Shaping a nanobody against a Methylobacterium HARE-type helix-turn-helix protein

The target is an HTH HARE-type domain-containing protein from Methylobacterium, possibly just one domain of it. Its binding site spans helices, loops and strands, mixing aromatic and charged side chains.

Target sequence: MPEDKPFVVEGYEVPTRIVDAAMQEIGSRSGFRAGEIQAFLVESGVPTAAVDPKYGPWGPANRIADRLLQRARRAGLIEYRKGLWHRRPSAGARTAAGT

Starting binder, a 126-residue nanobody: DVQLVESGGGLVQAGGSLRLSCAASGFTFSDYKMYWGRQAPGKGREWVSGINPDGSITAYASSVKGRFTISRDNAKNTLYLQMNNLKPEDTALYYCVKAPIPYSDDSGYYLGIHYWGQGTQVTVSS

The predicted pose of the binder on its target:
Amino acid sequence: MPEDKPFVVEGYEVPTRIVDAAMQEIGSRSGFRAGEIQAFLVESGVPTAAVDPKYGPWGPANRIADRLLQRARRAGLIEYRKGLWHRRPSAGARTAAGT
Amino acid sequence: DVQLVESGGGLVQAGGSLRLSCAASGFTFSDYKMYWGRQAPGKGREWVSGINPDGSITAYASSVKGRFTISRDNAKNTLYLQMNNLKPEDTALYYCVKAPIPYSDDSGYYLGIHYWGQGTQVTVSS
């Protein structure tokens, strides 16, 4: 199997350490906005300006934040409710609520 | 049955201002990235501005940064574009655009399946 590709957004290659740190931030928060994850990435040196406007007006910091949030959501770690991202409870601890 | 209805366009002299509005329905507006796009005569479509679902992140094309302001009112399902210091090169049909899925960064080149409204004409005379 080939190695995973580098995490690259609009020609910006994100160091693995920054990806891992951002995923830790996502996992440590509850009731947060996407802008908080973008701010963390910006503080880590990820640029905000769009590199190629044909991909939309977003720059790497926003696009990376969105991709990491979607990764966490698909992994069942977080969910979006009422404008905020929330940590999901452990599947084994959750009870069925049919009402 | 996504509906995006733009308004507020018109004829304005260079240096003037306009405020565009987009009334959205048929989806949970507050879950989606929203955009303004435009198409000048004889040109392809281009992205003008974007705003994330909670409004905490905005972005602009370099040609409009500092002059245009995107905003949203999630309680009214309405997207806005305040356009100041208008130039003849801003003349275009302006479109309200909805991302295809919630919270996605798959917008842009490969996601030509964004939902586009009918557009509102902005004409800036010199």

Numbering runs sequentially along each chain, with no antibody scheme. All mutations are in the binder's recognition loops, CDR1 to CDR3, and each mutant is built from and compared with the running best, initially the starting design. However believable, the structures and binding effects here are computed, never measured.

What follows from Y to Q at position 35 and D to L at position 54? Y35 lies against target P57 and W58, hydrogen bonding to the latter, while D54 rests on target R33. Predicted binding is sharply reduced. No reliable pose emerges, perhaps because leucine cannot complement the arginine's charge, though either mutation could be responsible.

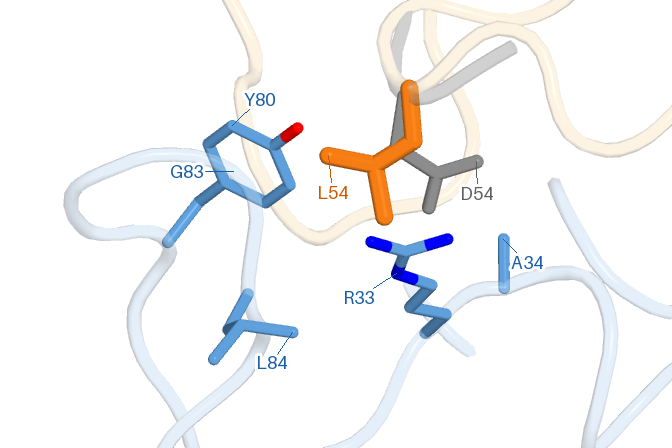
D to L at position 54, overlaid on the earlier pose near target R33 and Y80, with the old side chain gray, the new orange and target residues blue. In every panel, a dashed line is a polar contact in that particular model; the text goes by what most predictions agree on, which may be fewer bonds.

How about Y to F at position 103 and G to D at position 108, both in CDR3? Y103 sits against target Y80 and W85, its backbone bonded to Q70; G108 has no lasting contact. Predicted binding is improved, making this the running best. F103 keeps those contacts, so the hydroxyl seems dispensable, and D108 finds no steady partner. Binder D54 gains contacts with target A34 and Y80. Neither mutation can be credited alone.

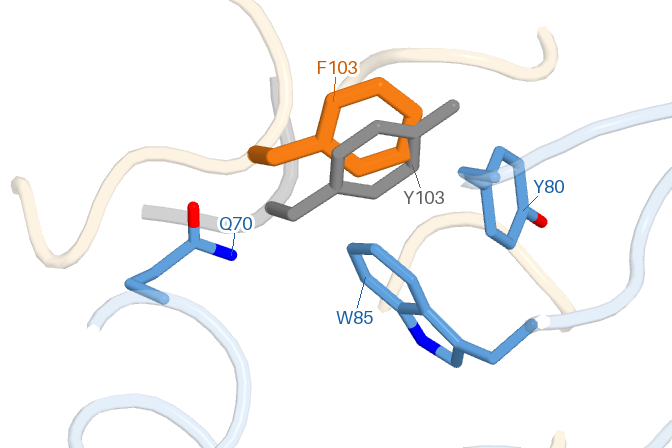
Y to F at position 103, with target Q70, Y80 and W85.

What about S to A at position 30 and S to N at position 104? These serines graze target Y80 and D66, respectively. Predicted binding is essentially unchanged, and the running best stays. Both replacements remain peripheral, with N104 also brushing target Q70, which probably explains the indifference.

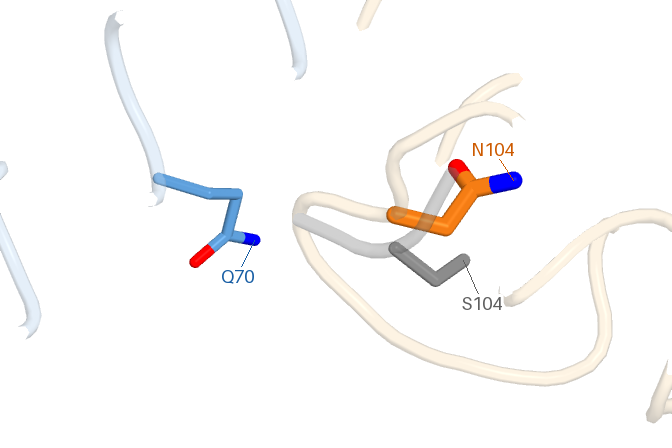
S to N at position 104, with target Q70.

Do T to K at position 58 and L to P at position 111 matter? T58 skims target W58, and L111 leans on target Y55. Predicted binding is about the same, so neither is kept. K58 stays marginal and P111 loses the contact, while binder Y109 picks up target R63. The leucine's contact appears expendable.

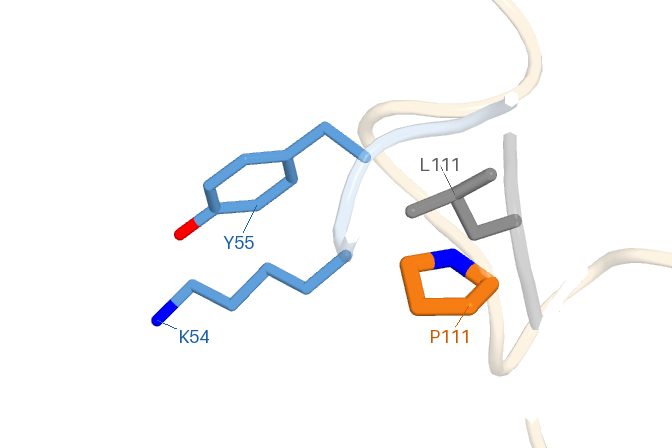
L to P at position 111, with target K54 and Y55.

What comes of Y to T at position 35 and S to G at position 104? Y35 contacts target P57 and W58, and S104 grazes target D66. The pair is expected to help and becomes the running best. T35 touches both partners without tyrosine's hydrogen bond, and G104 makes only light contact. Binder K33 and the P102 backbone gain hydrogen bonds to target N62 and Q70, respectively. Smaller residues may let the loops settle closer.

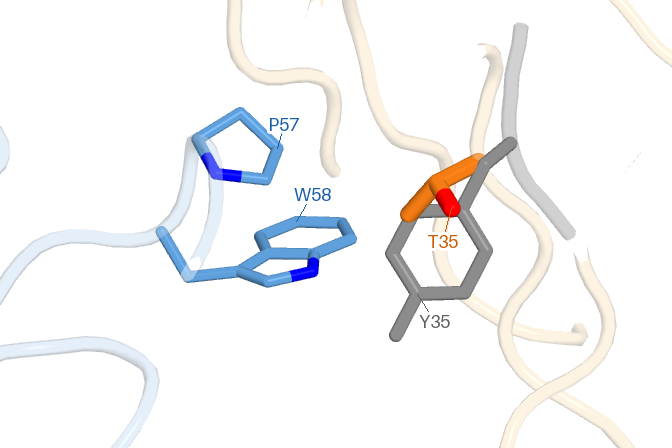
Y to T at position 35, with target P57 and W58.

What happens with I to G at position 51 and D to E at position 54, in CDR2? I51 hardly reaches target W58, and D54 lies against target R33. Predicted binding is greatly reduced. The model finds no dependable pose. Glutamate keeps the charge, so its extra length may matter, or glycine may loosen the loop's support.

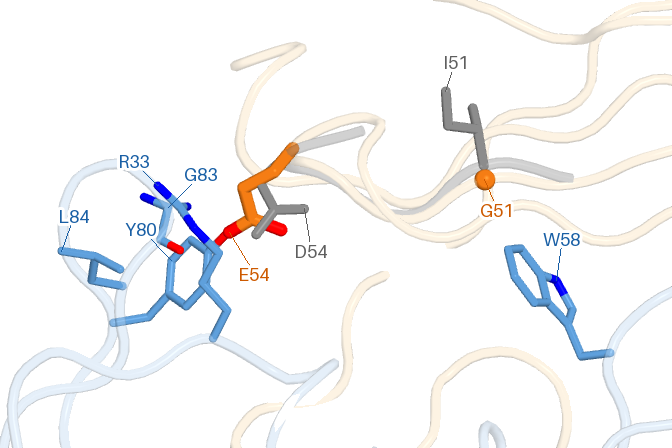
D to E at position 54 and I to G at position 51, overlaid on the earlier pose near target R33 and W58.

How do K to T at position 33, T to M at position 35 and S to D at position 56 fare? K33 touches target W58, hydrogen bonds to N62 and forms a salt bridge with D66. T35 meets target P57 and W58, and S56 brushes target R33. The combination is expected to hurt badly. With no trustworthy pose, losing lysine's reach and charge is only a plausible cause.

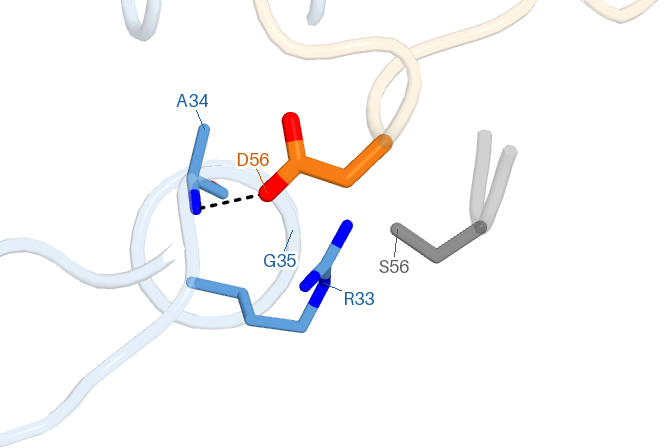
S to D at position 56, with target R33, A34 and G35.

And N to H at position 52 with D to N at position 105? N52 skims target W58, while the D105 backbone bonds to target D66. Predicted binding is much reduced. H52 gains hydrogen bonds to target N62 and D66, but N105 makes only glancing contact, and binder T35, D106 and Y109 lose target P57, R74 and Y55, respectively. The new bonds may come at the cost of the wider fit.

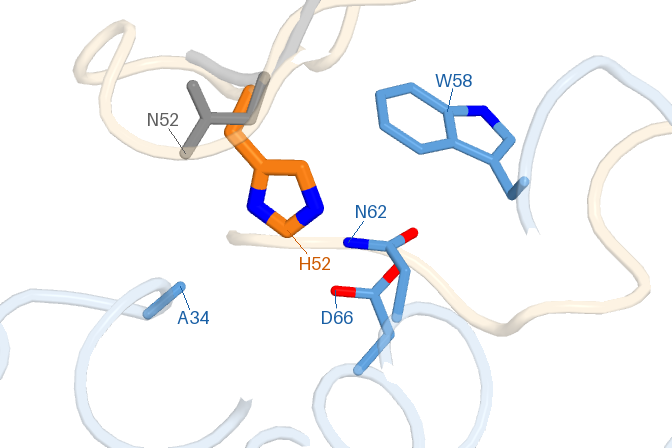
N to H at position 52, with target W58, N62 and D66.

What results from D to E at position 31, L to M at position 111 and G to D at position 112? D31 grazes target Y80; the others currently lack steady partners. Predicted binding is improved, and this mutant becomes the running best. E31 now rests on target Y80, M111 brushes K54 and D112 stays free. Binder D106 switches its salt bridge from target R74 to R67. Glutamate's reach or the added negative charge may contribute.

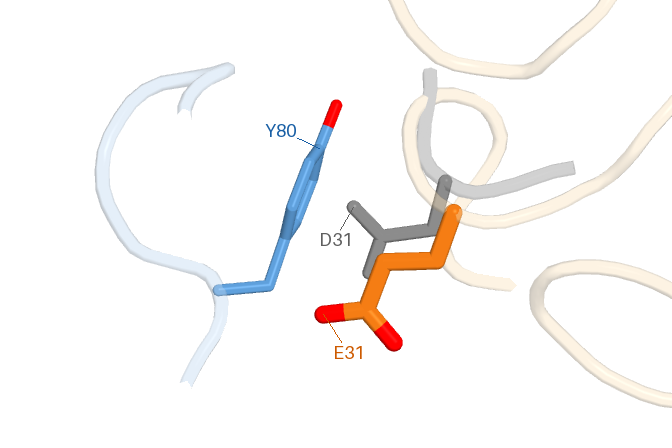
D to E at position 31, with target Y80.

What of I to V at position 51, D to N at position 54 and S to T at position 56? I51 skims target W58. D54 and S56 flank target R33, bonding to the backbone of A34 and G35, respectively. Predicted binding is severely reduced. No credible pose remains despite the conservative chemistry, suggesting that this loop needs a precise fit.

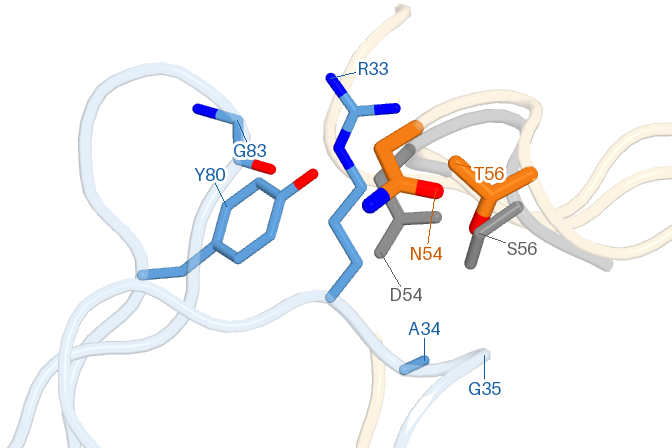
D to N at position 54 and S to T at position 56, overlaid on the earlier pose near target R33, A34 and G35.

What do I to F at position 51 and D to N at position 106 do? I51 lightly touches target W58, and D106 pairs with target R67. They are expected to hurt. F51 remains marginal, while N106 keeps a hydrogen bond in place of the salt bridge. The lost charge is a likely cause, though phenylalanine may share the blame.

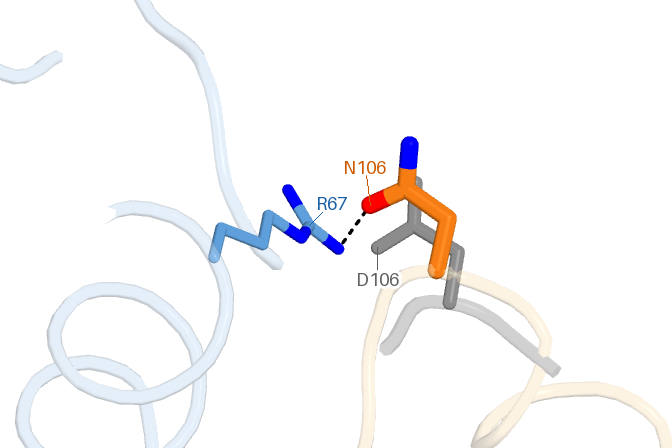
D to N at position 106, with target R67.

How does the binder take G to H at position 50, A to Y at position 59 and D to Q at position 105? G50 grazes target P57 and W58, A59 nestles against both, and D105 now pairs with target R74. Predicted binding is steeply reduced. The pose shifts: H50 and Y59 meet target W58, Q105 loses the salt bridge, and binder K33 loses target W58, N62 and D66. Added bulk probably displaces the binder.

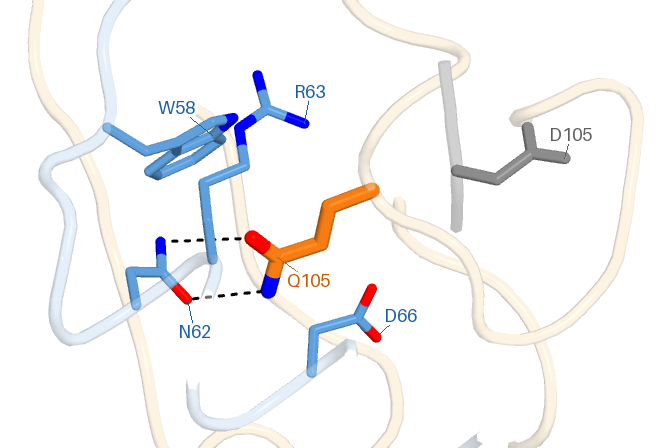
D to Q at position 105, with the old binder overlaid on the new pose near target R63 and D66.

What about A to W at position 59 and D to V at position 108? A59 fits against target P57 and W58, while D108 sits near the like-charged target D66. Predicted binding is reduced by a wide margin. V108 removes that pairing of like charges and W59 bonds to the target P57 backbone, but binder E31, T35 and G104 lose contacts. Again, a large ring at 59 seems to crowd the interface.

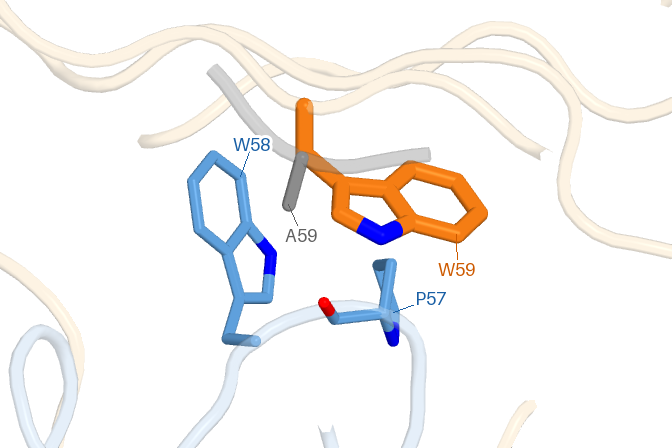
A to W at position 59, with target P57 and W58.

What follows S to T at position 56 and I to S at position 57? S56 bonds to the target G35 backbone, and I57 covers target A34, G35, Q38 and N62. This mutant is expected to hurt greatly. Its pose is unresolved; serine may leave isoleucine's patch unfilled, or threonine may crowd the backbone.

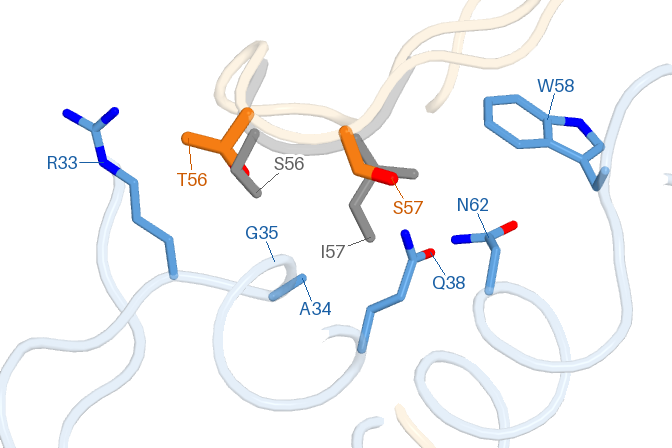
I to S at position 57 and S to T at position 56, overlaid on the earlier pose near target A34, G35, Q38 and N62.

How about D to N at position 54 and Y to L at position 109? D54 contacts target R33 and A34, and Y109 spans target E10, Y55 and R63. Predicted binding is heavily reduced. No convincing pose appears. Every replacement of D54 has gone this way, though always alongside other mutations, and losing the broad tyrosine ring may also matter.

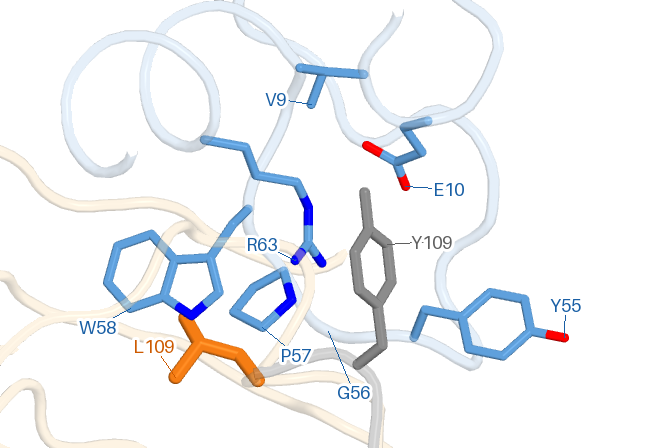
Y to L at position 109, overlaid on the earlier pose near target E10, Y55 and R63.

What happens with K to L at position 33, I to A at position 51 and D to Y at position 108? K33 engages target W58, N62 and D66, I51 skims W58, and D108 lies near D66. Predicted binding is drastically reduced. The binder cannot be placed reliably. Leucine cannot supply lysine's polar bonds, a possible but unisolated cause.

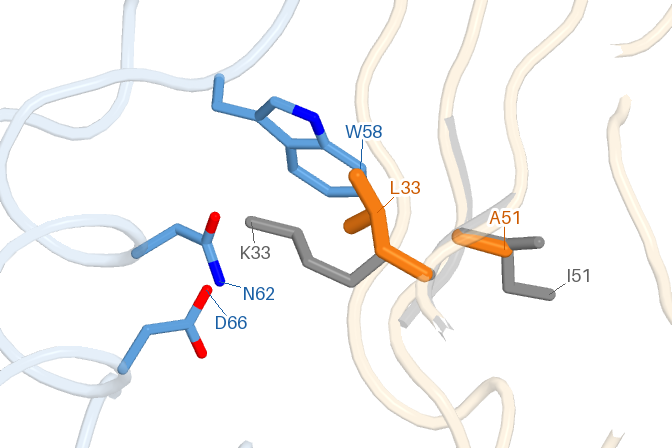
K to L at position 33 and I to A at position 51, overlaid on the earlier pose near target W58, N62 and D66.

The overall best carries E31, T35, F103, G104, D108, M111 and D112. Its predicted binding is greatly improved over the start, with a confidently modelled interface.

Final sequence: DVQLVESGGGLVQAGGSLRLSCAASGFTFSEYKMTWGRQAPGKGREWVSGINPDGSITAYASSVKGRFTISRDNAKNTLYLQMNNLKPEDTALYYCVKAPIPFGDDSDYYMDIHYWGQGTQVTVSS

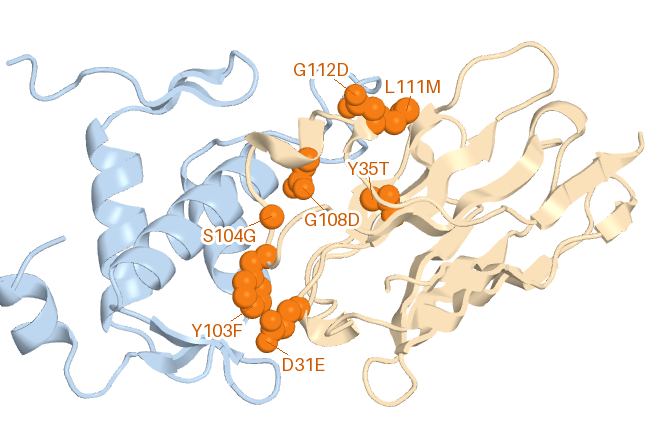
The final complex, with the target pale blue, the binder pale orange and side chains that differ from the start as orange spheres.

Since mutations always came in groups, individual preferences are inferences. The predictions favor lysine at binder position 33, reaching target N62 and D66, and compact residues at 35 and 59 against target P57 and W58, beside the binder's framework W47. In CDR2 they favor keeping D54, S56 and I57 along target R33 to Q38.

They also favor aromatic rings at binder 103, against target R73, Y80 and W85, and at 109, against target E10, Y55 and R63. Binder E31 reaches target Y80, the backbone at 102 and 104 bonds to target Q70, and aspartates at 105 and 106 meet target R74 and R67. The predictions disfavor bulk at binder 59, neutralizing those aspartates, replacing K33 and disturbing the CDR2 contacts, even conservatively.